Nanobody edits against a DED domain-containing protein from Bacilli

The site on this DED domain-containing protein from Bacilli poses a problem of mixed chemistry. Its helices present greasy side chains among glutamates and glutamines, so a binder has to cover nonpolar surface without leaving polar groups short of partners. The binder here is a 112-residue nanobody. Every structure and outcome below is a computed view of the interface, with no laboratory result behind it.

Target sequence: MANLKRNMIELVTDVKEGELVTKKYLTPPFIPLTVVYTAIDLISEIEKENKASEKDLIDKLIDFVAKDLYKEQFSKDELINGLHAPDAIGVLQAQIMFIAQGQQSDETKKFLEKKN

Starting nanobody: EVQLVESGGGLVQAGGSLRLSCVASGIKLSNRFTAWYRQPPGNERDWVATIWRSTTGEADSVKGRFTVSRDNAKNTLYLQMNSLEPEDTATYYCWDLRARIWGQGTLVTVSS

In silico complex, binder last:
Amino acid sequence: MANLKRNMIELVTDVKEGELVTKKYLTPPFIPLTVVYTAIDLISEIEKENKASEKDLIDKLIDFVAKDLYKEQFSKDELINGLHAPDAIGVLQAQIMFIAQGQQSDETKKFLEKKN
Amino acid sequence: EVQLVESGGGLVQAGGSLRLSCVASGIKLSNRFTAWYRQPPGNERDWVATIWRSTTGEADSVKGRFTVSRDNAKNTLYLQMNSLEPEDTATYYCWDLRARIWGQGTLVTVSS
Repeated sequence: MANLKRNMIELVTDVKEGELVTKKYLTPPFIPLTVVYTAIDLISEIEKENKASEKDLIDKLIDFVAKDLYKEQFSKDELINGLHAPDAIGVLQAQIMFIAQGQQSDETKKFLEKKN
Repeated sequence: EVQLVESGGGLVQAGGSLRLSCVASGIKLSNRFTAWYRQPPGNERDWVATIWRSTTGEADSVKGRFTVSRDNAKNTLYLQMNSLEPEDTATYYCWDLRARIWGQGTLVTVSS
């Protein structure tokens, strides 16, 4: 039980002299099964609504990642403003894949390798 | 009974293309959160691409080369793989979040 799987997300906090300033966050050391059920309920709700917009989808992913998965280690605004827009949806979906299937992101694997 | 059946794998030379199919039965794929994963020989399964409603995402390693799509009329999920590299060699699986089921996989071998 000591080495439970964790995932990482890296958010841009500033841009100084053309360089990115970032902060890395890890999911909590223990994630209860209720988080998986929250994700499934959210996705099922969106799946039933034929008219849900792309904005609605993104908003729900943001809510889940900030509140339910990372437990407000960062705010929704920090998440929205910290993701590079062309990559944002993929990053958010990767967090869903982690909670649903235990798939650590490529960035997480690299980060954890450096810590060892 | 819910089933996912992958097909379209095979041997291809580096730089080539393949299109994988995943036919679903017992569920309708429209609007569902579904994904492609791959398992390289001797390694863990890795996420490749996701589609949910009209939104897609790809792993960094395949971004720009692989495209996920869905044909709701045929109840089929597709993975278009272009500019294939030997590192793409793996068994490819489709997966559905809500049903939490996998297909049997289809082997893709990319030779140099």

Numbering runs sequentially along each chain and follows no antibody scheme. All edits are in the nanobody, and each candidate is built on and compared with the working design, the best one so far. At the outset this is the starting nanobody, which has no reliable predicted position on the target.

The first candidate combines T56V in CDR2 with R98L in CDR3, at positions with no assignable contacts. It should bind about as avidly as the working design. Trading a hydroxyl and a positive charge for hydrocarbon leaves the placement uncertain, and neither edit is kept.

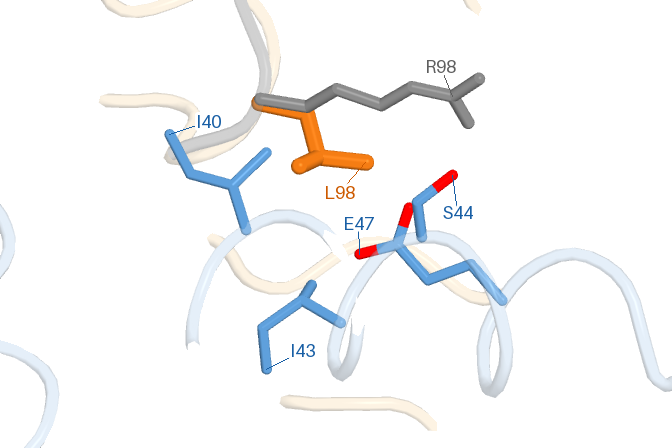
R98L beside target Ile40, Ile43, Ser44 and Glu47, with the old side chain in gray, the new one in orange and target residues in blue. Dashes in these pictures mark polar contacts in a single prediction; the description keeps to bonds found in a majority of the models.

T50Q and G57N put amides into CDR2, where the old residues likewise have no known partners. Versus the working design, this variant is probably an equally good binder. The added hydrogen-bonding groups do not settle it on the target, and the starting sequence stays.

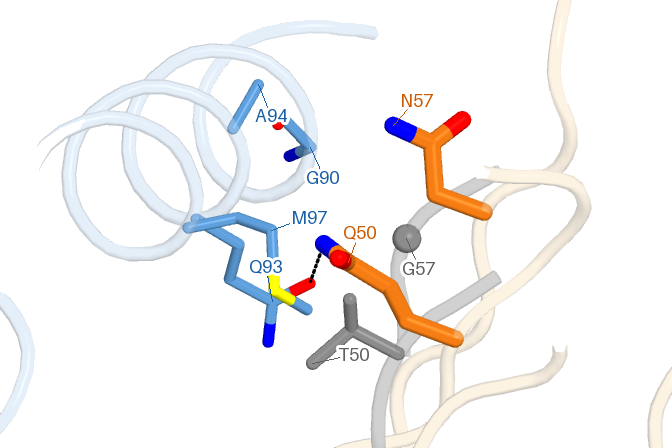
T50Q and G57N near target Gly90, Gln93, Ala94 and Met97.

W52L replaces a CDR2 tryptophan whose contacts are also undefined. Relative to the working design, it probably binds far better. The nanobody now takes up a definite position, with Leu52 against target Ile43, Ile46 and Leu61. A compact, branched side chain plausibly fits this aliphatic patch where a broad, rigid indole cannot. W52L is carried forward.

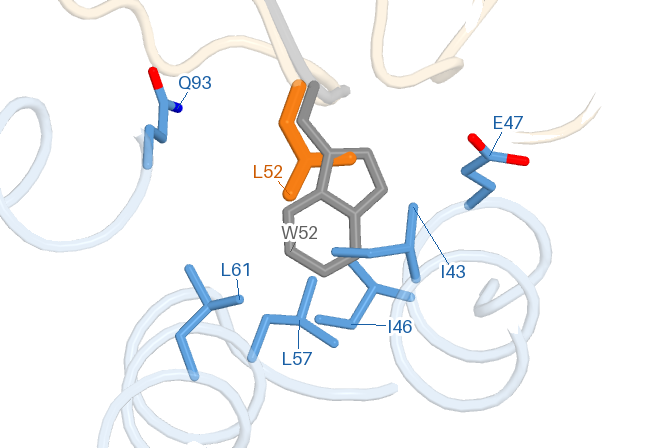
W52L among target Ile43, Ile46, Leu57 and Leu61.

Next come W95H and R98H in CDR3. Trp95 rests on target Met97, Ala100 and Gln101, while Arg98 hydrogen-bonds to target Ser44 and forms a salt bridge with Glu47, close to the like charge of Lys48. Predicted engagement of the target wanes sharply. His95 hydrogen-bonds to target Gln101 but leaves Met97 and Ala100, and His98 touches Ser44 and holds Glu47 by a hydrogen bond. Leu52 and Leu97 both lose target Ile43. Poorer nonpolar coverage may be the cause, though the two edits cannot be separated. Both are dropped.

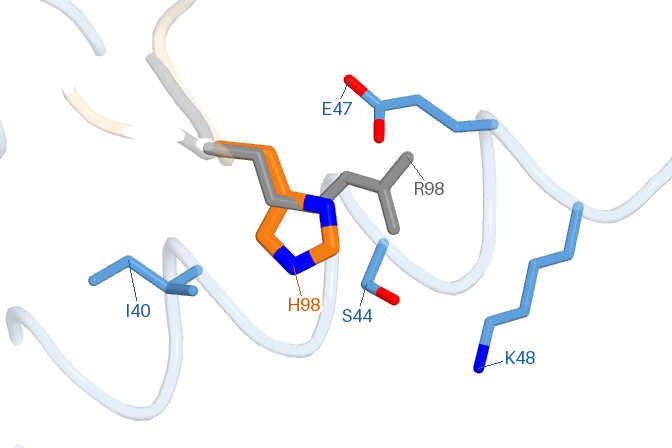
R98H beside target Ser44, Glu47 and Lys48.

T50S, R98S and R100N shorten side chains in CDR2 and CDR3. Thr50 hydrogen-bonds to target Gln93 and touches Met97, Arg98 sits by target Ser44, Glu47 and Lys48, and Arg100 bonds to the backbone of target Ala100. The calculations indicate that the set favors complex formation. Ser50 keeps the bond to target Gln93, Ser98 bonds to Glu47, and Asn100 only grazes Gln101. Relief of crowding, or of repulsion from target Lys48, could explain a gain that comes despite lost contacts, but no single edit can be credited. All three join the working design.

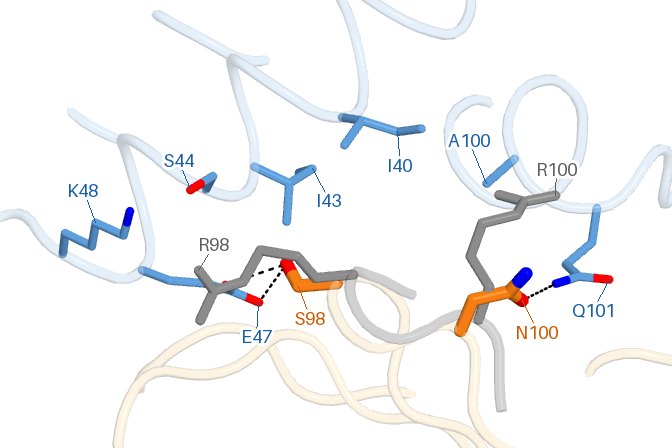
R98S and R100N with target Ser44, Glu47, Lys48, Ala100 and Gln101.

S30K alters a CDR1 serine with no lasting target contact, and S50Y replaces the serine bonded to target Gln93. This binder should hold the target far less avidly than the working design. Lys30 finds no steady partner, while Tyr50 both bonds to and leans on target Gln93. Around it, the nanobody's Phe33 and Thr55 lose target Gln93, and its Trp47 loses target Ala94, suggesting that the ring displaces its neighbors. The pair is discarded.

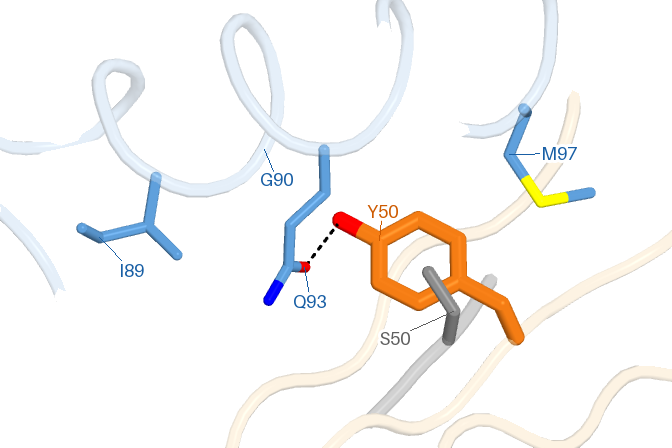
S50Y near target Ile89, Gly90, Gln93 and Met97.

Another candidate carries R32K, S50Y and W95L. Arg32 in CDR1 lies against target Glu47, Ser50 bonds to target Gln93, and Trp95 covers target Met97 and Gln101. Versus the working design, it is probably a much weaker binder. Lys32 makes a salt bridge with target Glu47, Tyr50 reaches Gln93 and Met97, and Leu95 touches Gln101. Phe33, Trp47 and Thr55 of the nanobody lose the same contacts as before, which casts suspicion on the shared tyrosine. None of the edits is kept.

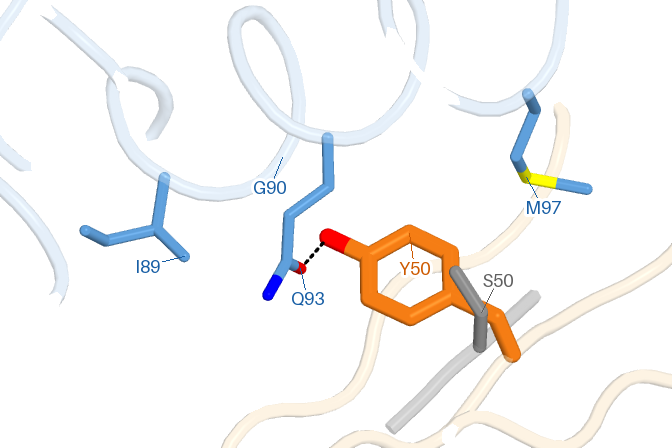
S50Y alongside target Gly90, Gln93 and Met97.

R32K and S50Y are then made as a pair, again changing the residues that meet target Glu47 and Gln93. Relative to the working design, the pair probably binds far worse. No trustworthy arrangement of the complex emerges, so there are no new contacts to interpret, and the working design stands.

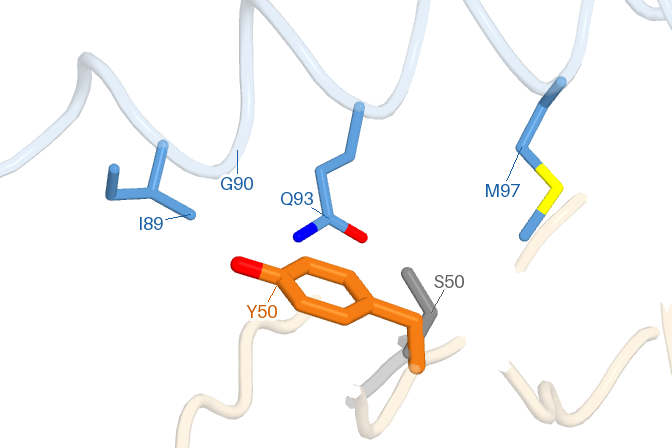
S50Y with target Ile89, Gln93 and Met97.

S98T adds a methyl group to the serine that hydrogen-bonds to target Glu47. Predicted engagement persists essentially unchanged. Thr98 keeps that bond and also rests against target Ile43, Ser44 and Glu47. Either small hydroxyl side chain seems to serve, with the extra contact bringing no clear benefit, so Ser98 remains.

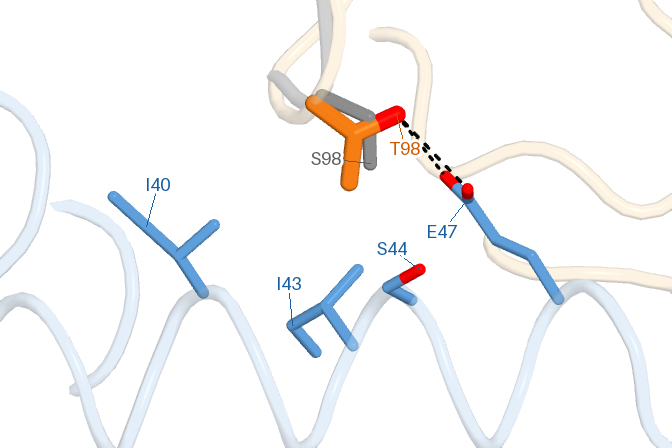
S98T beside target Ile43, Ser44 and Glu47.

S50E puts a negative charge in place of the serine bonded to target Gln93, and L97Y enlarges a CDR3 leucine that lies on target Ile43. The calculations indicate that these edits strongly disfavor complex formation. The nanobody no longer has a dependable placement. Burying a carboxylate could be costly, as could forcing a ring into the leucine's space, but the result does not distinguish them. Neither edit is retained.

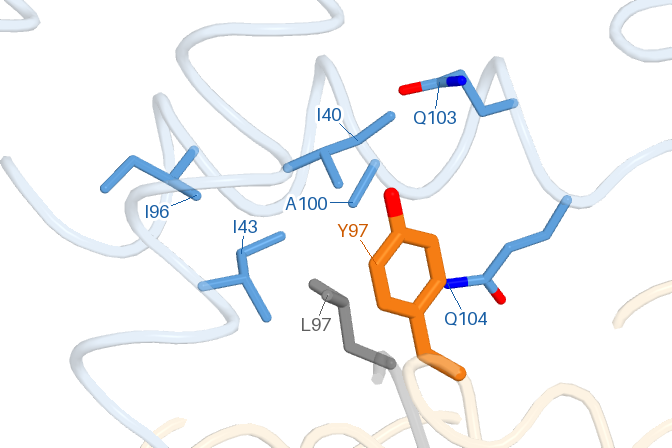
L97Y near target Ile40, Ile43, Ile96 and Ala100.

W95L and S98T change the tryptophan on target Met97 and Gln101 and the serine bonded to target Glu47. This binder should grip the target more avidly than the working design. Leu95 touches target Gln101, Thr98 contacts Ile43 and bonds to Glu47, and the nanobody's Arg32 gains a salt bridge with that glutamate. Since S98T alone is about neutral, the gain likely comes from W95L or from the pairing. A smaller side chain that is still nonpolar may let CDR3 settle more comfortably. Both edits are carried forward.

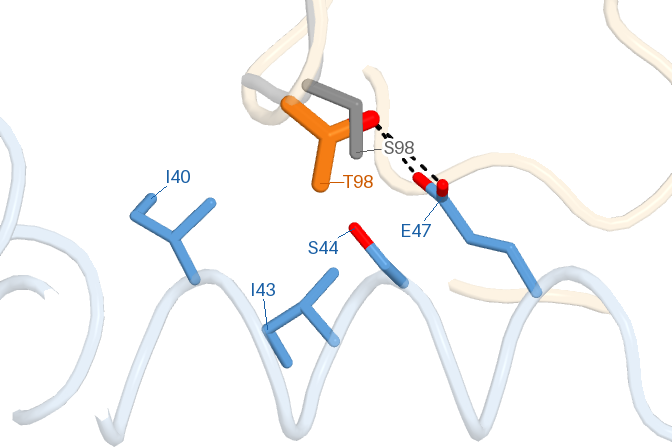
S98T with target Ile40, Ile43, Ser44 and Glu47.

S50Y is now made alone, replacing the serine that bonds to target Gln93. Versus the working design, it is probably a far weaker binder. Tyr50 keeps the bond and lies on target Gln93 and Met97, but Phe33 loses target Gln93, and framework Trp47 leaves target Gly90 and Ala94 while picking up Gln103. Here the tyrosine is enough to cause the decline, apparently because its own contacts come at its neighbors' expense. Ser50 stays.

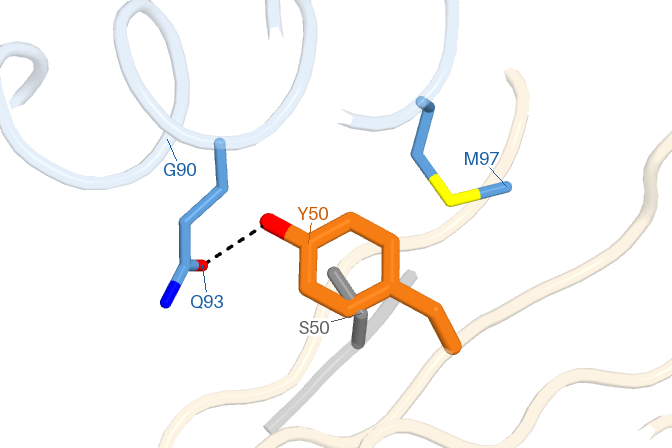
S50Y next to target Gly90, Gln93 and Met97.

R32K, S50Y and T55L come together next. Arg32 is salt-bridged to target Glu47, while Ser50 and the backbone of Thr55 bond to target Gln93. Relative to the working design, this candidate probably binds far worse. Lys32 preserves the salt bridge, Leu55 keeps the backbone bond and touches target Glu54, and Tyr50 bonds to the backbone of target Gly90 and Ala94. Trp47, however, comes off target Gly90 and Met97, and Arg53 off target Ile46. The other edits evidently fail to offset the tyrosine, and the set is dropped.

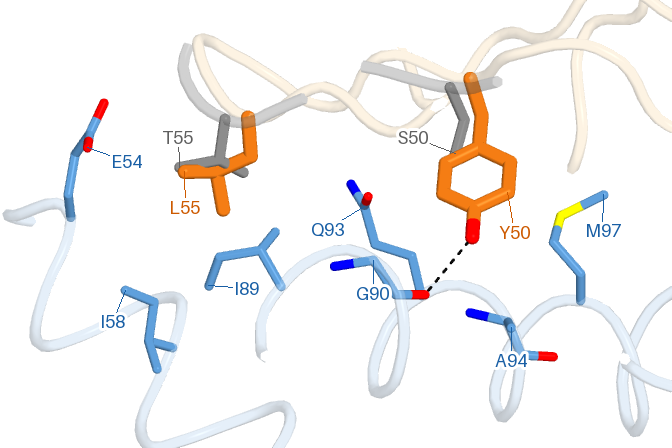
T55L and S50Y with target Glu54, Gly90, Gln93, Ala94 and Met97.

G57S gives a side chain to a CDR2 glycine whose backbone hydrogen-bonds to target Gln93. Predicted engagement wanes. Ser57 lacks that bond and merely brushes target Gly90 and Gln93, while Trp47 loses target Gly90, Ala94 and Met97. Glycine probably permits a close approach or a backbone shape that even serine disturbs, and Gly57 is retained.

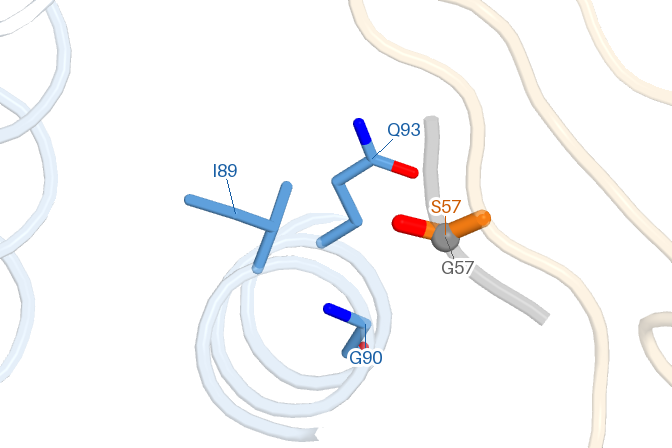
G57S near target Ile89, Gly90 and Gln93.

F33N swaps a CDR1 aromatic ring for a small amide. Phe33 spans target Ile43, Gln93, Ile96 and Met97, and its backbone bonds to Glu47. The calculations indicate that the edit heavily disfavors complex formation. Asn33 bonds to the backbone of target Ile43 and touches Glu47 but falls short of Gln93, Ile96 and Met97. Leu97 and Thr98 also lose target Ile43. The ring appears to anchor a nonpolar cluster in a way that a hydrogen bond cannot, so Phe33 stays.

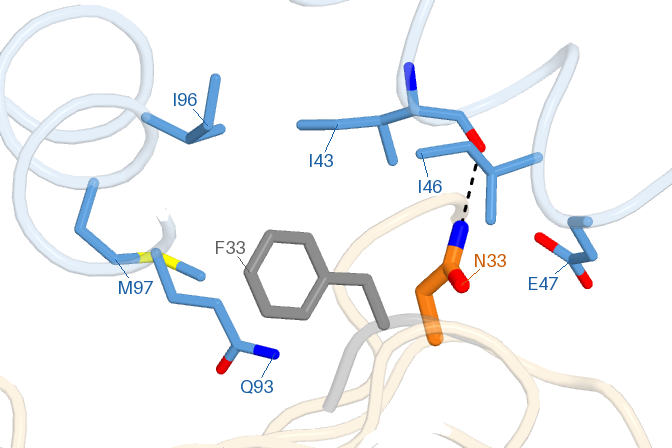
F33N among target Ile43, Glu47, Gln93, Ile96 and Met97.

T55L alone changes the threonine whose backbone bonds to target Gln93. The binder should hold the target about as avidly as the working design. Leu55 keeps the bond and adds contact with target Glu54, Leu57 and Ile58. The backbone may be what counts here, since the added contact brings no evident gain. The edit is not adopted.

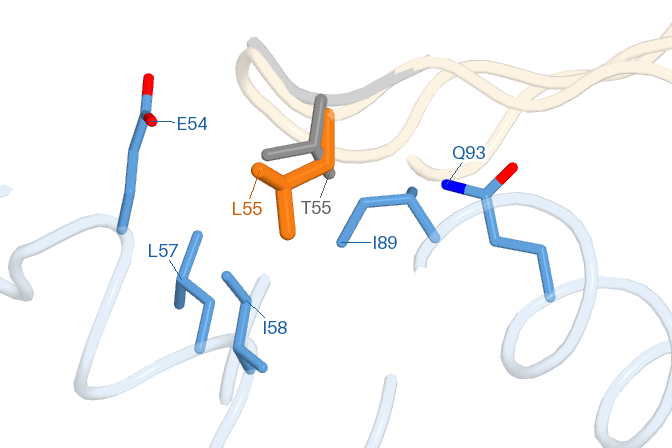
T55L beside target Glu54, Leu57, Ile58 and Gln93.

The best design overall carries T50S, W52L, W95L, R98T and R100N. It is predicted to bind far better than the starting nanobody, through a well-defined modelled interface.

Final nanobody: EVQLVESGGGLVQAGGSLRLSCVASGIKLSNRFTAWYRQPPGNERDWVASILRSTTGEADSVKGRFTVSRDNAKNTLYLQMNSLEPEDTATYYCLDLTANIWGQGTLVTVSS

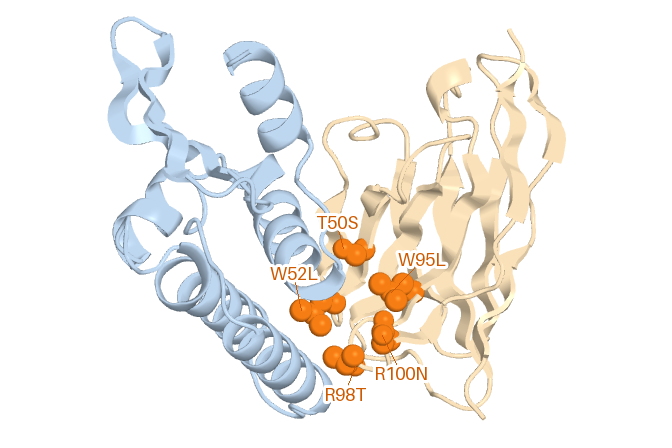
The final complex, with the target in pale blue, the nanobody in pale orange and the side chains that differ from the start as orange spheres.

The predictions favor nonpolar side chains sized to their places: leucine at nanobody position 52 against target Ile46 and Leu61, and phenylalanine at 33 across target Ile43, Ile96 and Met97. Leu97 and framework Tyr37 and Trp47 extend this cover in the model, and leucine at 95 is favored in company with Thr98. Around target Gln93 they favor small residues, with serine at 50, glycine at 57 and backbone hydrogen bonds from 55 and 57. Target Glu47 is met by the positive charge of Arg32 and a small hydroxyl side chain at 98, while Arg53 bonds to the backbone of target Ile46 and Glu49.

The predictions argue against tryptophan at 52, tyrosine at 50, a small polar residue at 33 and even serine at 57, with the paired edits W95H with R98H and S50E with L97Y also disfavored. Above all, they discourage gaining contact at one position by pushing Phe33 or Trp47 off the target's helices.